The target is a GCN5-related N-acetyltransferase from Paenibacillus curdlanolyticus, a member of a family that transfers acetyl groups from acetyl-CoA. The binding site is largely helical, with strands and loops alongside, and mixes aromatic and methionine side chains with polar ones.

Target sequence: MISSNALIKLLPVDSEDPFLLAVYVSVRAEEVAAWGWDEASAHSFLRMQYDMQQRSYRAYYAESEIYAITLDGMQAGKLHVSEASDGLTLVDIALLPEFRGRGVGRHLLTNLQHRAKEAGKPLRLTVSTGNPAARLYERCGFRIVQADEMNARMEWHSSLG

Starting binder: MKKKKKKKKKSKKKDEFDKRLDKLLNKVSPRFKPPLKSLKYQLRRDFSFAGDDEEMLEELMEQAEKELEEFLEEMEKKYQ

Co-folded model of the target and the binder:
Amino acid sequence: MISSNALIKLLPVDSEDPFLLAVYVSVRAEEVAAWGWDEASAHSFLRMQYDMQQRSYRAYYAESEIYAITLDGMQAGKLHVSEASDGLTLVDIALLPEFRGRGVGRHLLTNLQHRAKEAGKPLRLTVSTGNPAARLYERCGFRIVQADEMNARMEWHSSLG
Amino acid sequence: MKKKKKKKKKSKKKDEFDKRLDKLLNKVSPRFKPPLKSLKYQLRRDFSFAGDDEEMLEELMEQAEKELEEFLEEMEKKYQ
């Protein structure tokens, strides 16, 4: 019996797995439609923008775990986590539009919090100022530890009661 | 002087990158402005992880600017 395991699973993927770019492109489809570009040009720009992001992640996070998120066997998004001696970082999470609002993000966040607790490490992330996900993180017990005009770094600690 | 300017230099470095991108925005046709603003937003977020490492940040900014300029040259030829 694997019904609970079949709901949400993480499948390791290589950083060059084409699914990662496909997720990046898919989550931006409505934005891109407003540009008025042909499909090939829009995809080429998104590919360039995606490559810039991956270069930044590679520069900052030497130890990376990258997963395809699946829900009932269907590819639902991607998850990028990095673990260092001083903390666990949620580098990026993206869900395809049709898989949002089903509790997938909260479930994965709870699993990462459990992992961080078992490791005796904080769980860290960065969220853009004004991004509504910040409220979800606060409800899950994250607090802002550093902020500037564009971004807030948030941390969660298992034993700060 | 140098110690007092470190925080200002770090903030100034991010502002200089914004100005470099804005300069590109002013040089291109209006069709490229929304994608470039989207790119500016992403790079600001992603570069925020560099902290005080100004050398790494400058290298990433230079690489991004070069790739963007090459892309825009190709697109200007296509959409003339």

Every structure and binding effect described here was computed, and none was measured. All mutations were in the binder, mostly in its second and third helices. Each candidate was built from the running best, initially the starting binder, and compared with it.

## Candidate 1: Leu39 to Val, Phe71 to Leu

Leu39 lay against target Phe45, Gln49 and Met52, and Phe71 against target Trp37, Ser44, Phe45 and Met48. Predicted affinity decreased sharply. Val39 no longer reached Met52, and Leu71 lost Trp37 and Ser44. The smaller side chains probably left this hydrophobic surface poorly covered.

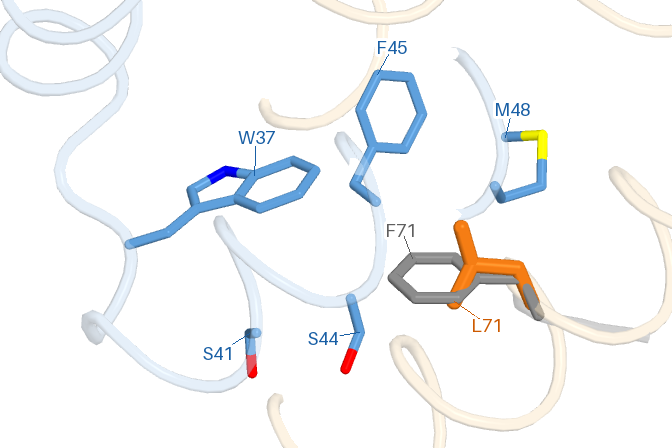
Phe71 to Leu near target Trp37, Phe45 and Met48, with the old side chain gray, the new one orange and target residues blue. The close-ups each come from a single predicted structure, whose polar contacts are dashed; only those that persist from model to model count as bonds in the text.

## Candidate 2: Leu39 to Gln, Leu60 to Met

Leu39 again gave up its place by target Phe45, Gln49 and Met52, while Leu60 had rested on target Arg55, Ser56, Ala59 and Tyr60. The modelled interaction got weaker. Gln39 hydrogen-bonded to Gln49 but left Phe45 and Met52, and Met60 kept only Ser56. The new bond apparently could not repay the lost packing.

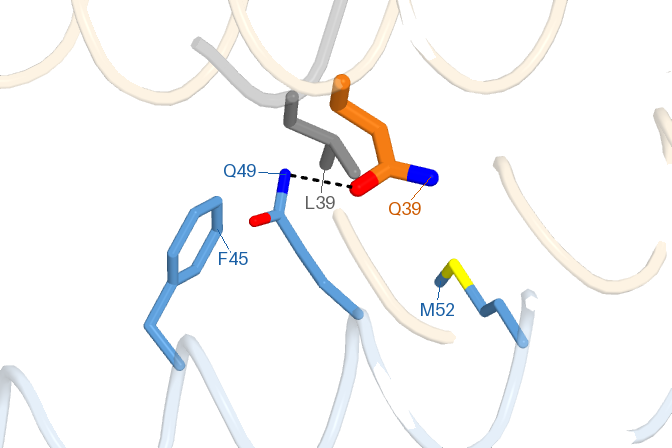
Leu39 to Gln beside target Phe45, Gln49 and Met52.

## Candidate 3: Arg31 to Ala, Arg45 to Leu

Arg31's backbone hydrogen-bonded to target Trp37, and Arg45 bonded to target Tyr57 and the Val91 backbone. Predicted binding was weaker. Ala31 only grazed Trp37, and Leu45 settled against target Thr126 and Asn151. Leucine's inability to hydrogen-bond through its side chain may have mattered, though either mutation could be responsible.

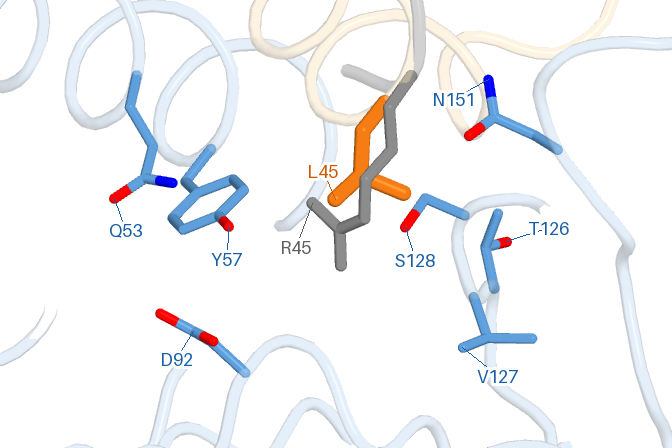
Arg45 to Leu near target Tyr57, Thr126 and Asn151.

## Candidate 4: Asp46 to Asn, Tyr79 to Phe

Asp46 made a hydrogen bond to target Gln53, and Tyr79 to target Asp38. Predicted affinity fell. Both bonds disappeared: Asn46 leaned on target Ser56, and Phe79, lacking a hydroxyl, found no lasting partner. Those polar links probably helped hold the binder in place.

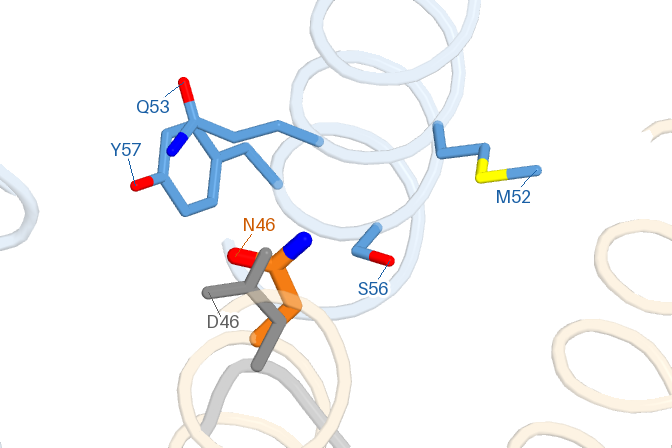
Asp46 to Asn beside target Gln53 and Ser56.

## Candidate 5: Met56 to Tyr, Lys78 to Glu

Binder Met56 touched target Ala59 and Tyr60, while Lys78 formed a salt bridge with target Asp38 and a hydrogen bond with Ser41. The modelled interaction weakened. Tyr56 kept only Ala59, Glu78 lost lysine's bonds, and neighboring Tyr79 let go of Asp38. Repulsion between Glu78 and Asp38 is a plausible contributor.

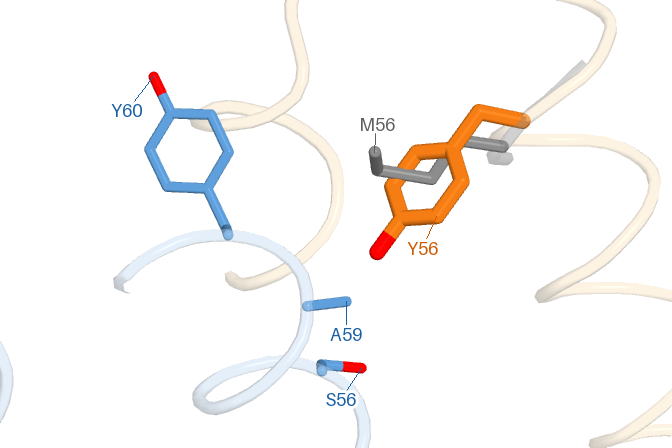
Met56 to Tyr near target Ala59 and Tyr60.

## Candidate 6: Leu39 to Asn, Asp46 to Tyr

Leu39 covered target Phe45, Gln49 and Met52, and Asp46 bonded to target Gln53. Predicted binding was far weaker. The model could not place the binder reliably, so there were no new contacts to interpret. Asparagine may suit the greasy patch poorly, and tyrosine may have crowded position 46.

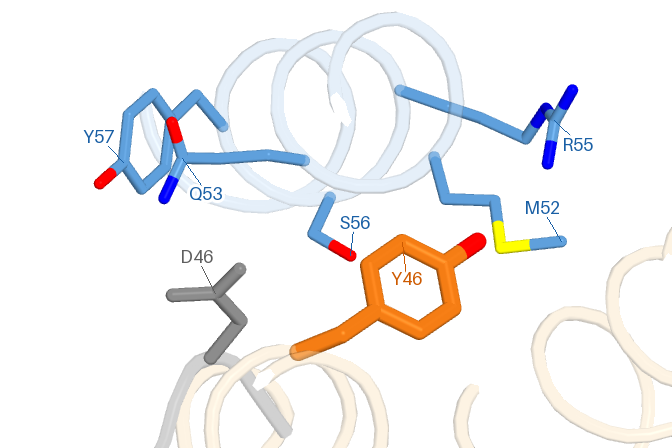
Asp46 to Tyr, overlaid on the earlier design's pose, near target Gln53 and Ser56.

## Candidate 7: Glu67 to Gln, Phe71 to Leu

Glu67 touched target Met48 and formed a salt bridge with Arg55, while Phe71 spanned target Trp37, Ser44, Phe45 and Met48. Predicted affinity dropped steeply. Gln67 kept Met48 but lost the bridge, and Leu71 again missed Trp37 and Ser44. Both Leu71 candidates suffered large losses, suggesting that the ring matters, although leucine was never tried alone.

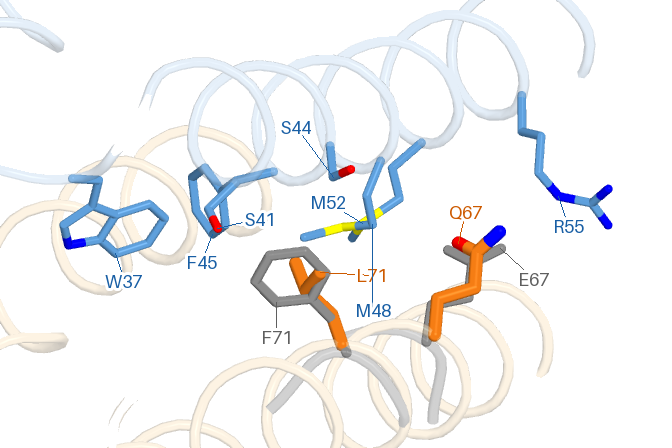
Phe71 to Leu and Glu67 to Gln near target Trp37, Phe45, Met48 and Arg55.

## Candidate 8: Phe32 to Ala, Asp46 to Glu

Phe32 rested on target Trp37, and Asp46 bonded to target Gln53. Predicted binding was about the same, so the starting binder remained the running best. Ala32 scarcely reached Trp37, while the longer Glu46 bonded to both Gln53 and target Ser56. Either both mutations mattered little, or a gain offset a loss.

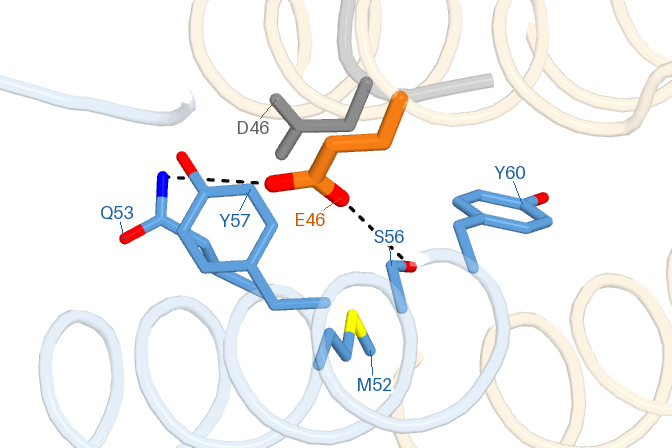
Asp46 to Glu beside target Gln53 and Ser56.

## Candidate 9: Leu39 to Tyr, Arg45 to Gln

Leu39 sat on target Phe45, Gln49 and Met52, and Arg45 bonded to target Tyr57 and the Val91 backbone. Predicted affinity increased, and both mutations entered the running best.

Tyr39 covered Phe45, Gln49 and target Met48, while binder Phe47 picked up Met52. Gln45 touched target Met150 and hydrogen-bonded to Asn151. Broader aromatic packing and a new polar partner may together have outweighed the loss of Arg45's bonds and of binder Gln42's bonds to target Tyr24 and Gln49.

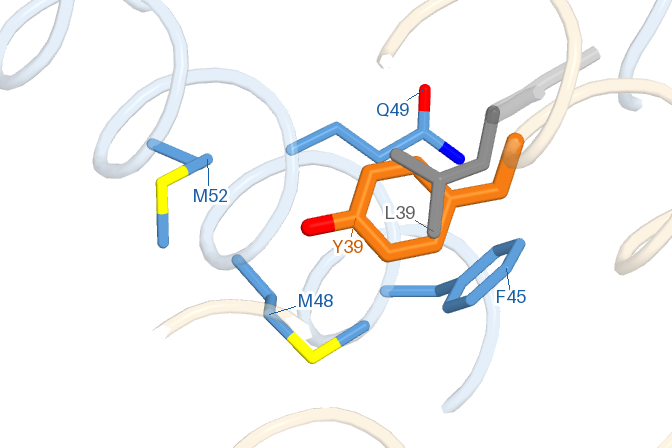
Leu39 to Tyr beside target Phe45, Met48, Gln49 and Met52.

## Candidate 10: Gln42 to His, Ser48 to Ala, Phe49 to Val

Gln42 now only brushed target Tyr24, Arg28 and Gln49. Ser48's backbone bonded to target Arg153, and Phe49 lay on target Tyr57, Tyr60 and Tyr61. The modelled interaction got stronger, making this the running best, with all three mutations carried forward.

His42 lay against Arg28 and bonded to target Glu31. Ala48 kept the backbone bond and added contact with target Asn151. Val49 nestled against target Tyr57, Val91 and Thr126, its backbone bonding to Tyr61. Smaller side chains may have let this stretch sit closer, but no single mutation can take the credit.

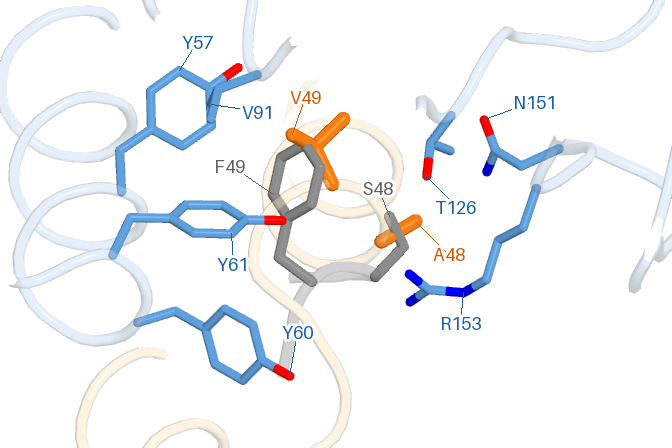
Phe49 to Val and Ser48 to Ala near target Tyr57, Tyr61, Val91, Thr126, Asn151 and Arg153.

## Candidate 11: His42 to Tyr, Ala50 to Leu

His42 engaged target Arg28 and Glu31, and Ala50 touched target Ser56. Predicted affinity was essentially unchanged, and neither mutation was kept. Tyr42 stayed on Arg28 but lost the Glu31 bond. Leu50 added target Tyr57 and Tyr60, plus a backbone bond to Arg153, perhaps balancing that loss.

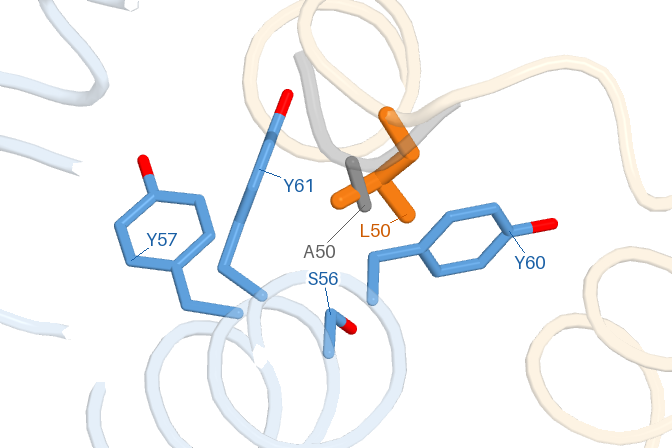
Ala50 to Leu near target Ser56, Tyr57 and Tyr60.

## Candidate 12: Arg44 to Ala, Leu68 to Glu

Arg44 lay along target Met150, and Leu68 had only marginal contact with target Met48. Predicted binding became much weaker. No reliable bound arrangement emerged, and the modest original contacts hardly explain so large a loss. One possibility is that a charge at position 68 disturbed the binder's own helix packing.

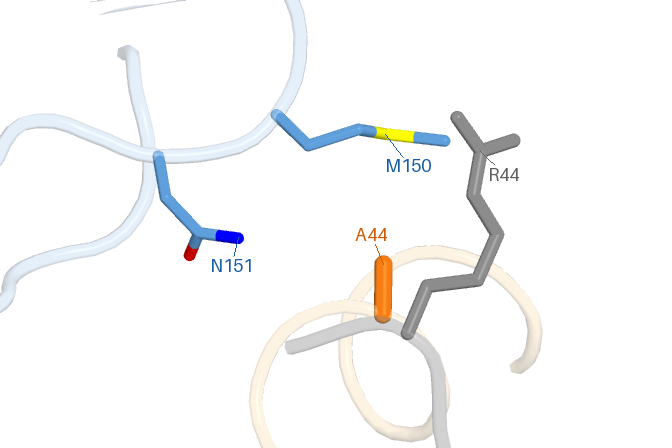
Arg44 to Ala near target Met150 and Asn151.

## Candidate 13: Gln63 to Phe, Phe71 to Tyr

Gln63 hydrogen-bonded to target Arg55, and Phe71 covered target Trp37, Ser44, Phe45 and Met48. Predicted affinity decreased. Tyr71 preserved that packing and added bonds to Ser44 and the target's Ser41 backbone. Phe63 lay against Arg55 and target Met52, but the hydrogen bond was gone, as was binder Glu67's salt bridge. Stripping Arg55 of polar partners may have cost more than the additions gained.

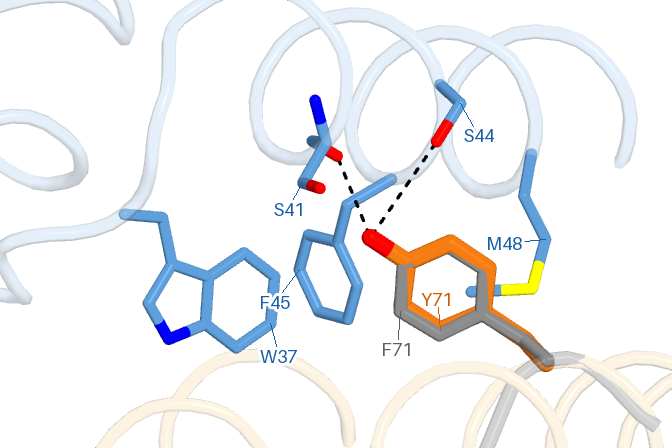
Phe71 to Tyr among target Trp37, Ser41, Ser44, Phe45 and Met48.

## Candidate 14: His42 to Tyr, Arg44 to Lys, Ala48 to Ser

His42 met target Arg28 and Glu31, Arg44 touched target Met150, and Ala48 contacted target Asn151 and Arg153. The modelled interaction got weaker. Lys44 kept Met150, but Tyr42 lost Glu31 and Ser48 lost Asn151. Binder Val49 also lost target Val91 and its backbone bond to Tyr61. These losses probably added up, this time without Leu50 to compensate.

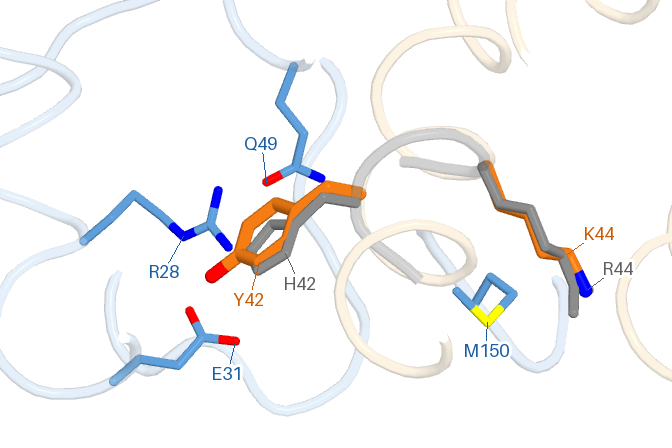
His42 to Tyr and Arg44 to Lys near target Arg28, Glu31 and Met150.

## Candidate 15: Tyr41 to Phe, Gly51 to Asp

Tyr41 rested on target Met150, and Gly51, in a binder loop, skimmed target Tyr60 and Arg153. Predicted binding was weaker. Phe41 kept Met150 and Asp51 hardly met Arg153, so direct contacts explain little. Binder Ala48 lost target Asn151 and Val49 lost its bond to Tyr61, hinting that replacing flexible glycine shifted the neighboring backbone.

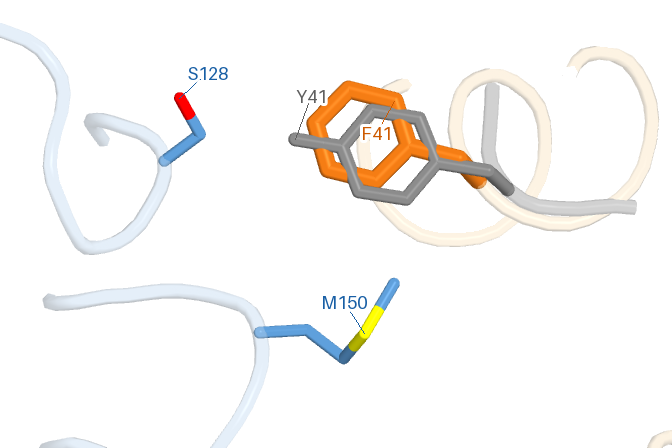
Tyr41 to Phe near target Ser128 and Met150.

## The overall best design

Candidate 10 was the overall best, with a confidently modelled interface and stronger predicted binding than the starting binder. It carried Leu39 to Tyr, Gln42 to His, Arg45 to Gln, Ser48 to Ala and Phe49 to Val, although Gln45 no longer showed a steady target contact.

Final binder: MKKKKKKKKKSKKKDEFDKRLDKLLNKVSPRFKPPLKSYKYHLRQDFAVAGDDEEMLEELMEQAEKELEEFLEEMEKKYQ

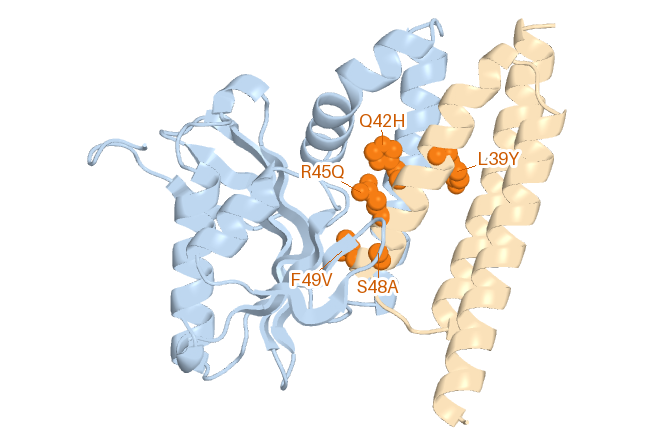
The final complex, with the target pale blue, the binder pale orange and side chains that differ from the start as orange spheres.

## What this target wants

Because mutations always came in groups, preferences at single positions remain inferences. The predictions favor aromatic rings at binder positions 39 and 71, covering target Trp37, Phe45 and Met48 between them. They also favor histidine at 42 for target Arg28 and Glu31, and compact residues at 48 and 49, whose backbones bond to target Arg153 and Tyr61.

Around that core, they favor an acid at binder 46 for target Gln53, Gln63 and Glu67 for target Arg55, and Lys78 and Tyr79 for target Asp38. They disfavor smaller or amide side chains at 39, leucine at 71 and an acid at 78, and suggest caution with charges at 51 and 68. Extra packing that came with broken polar links to Arg55 was also disfavored.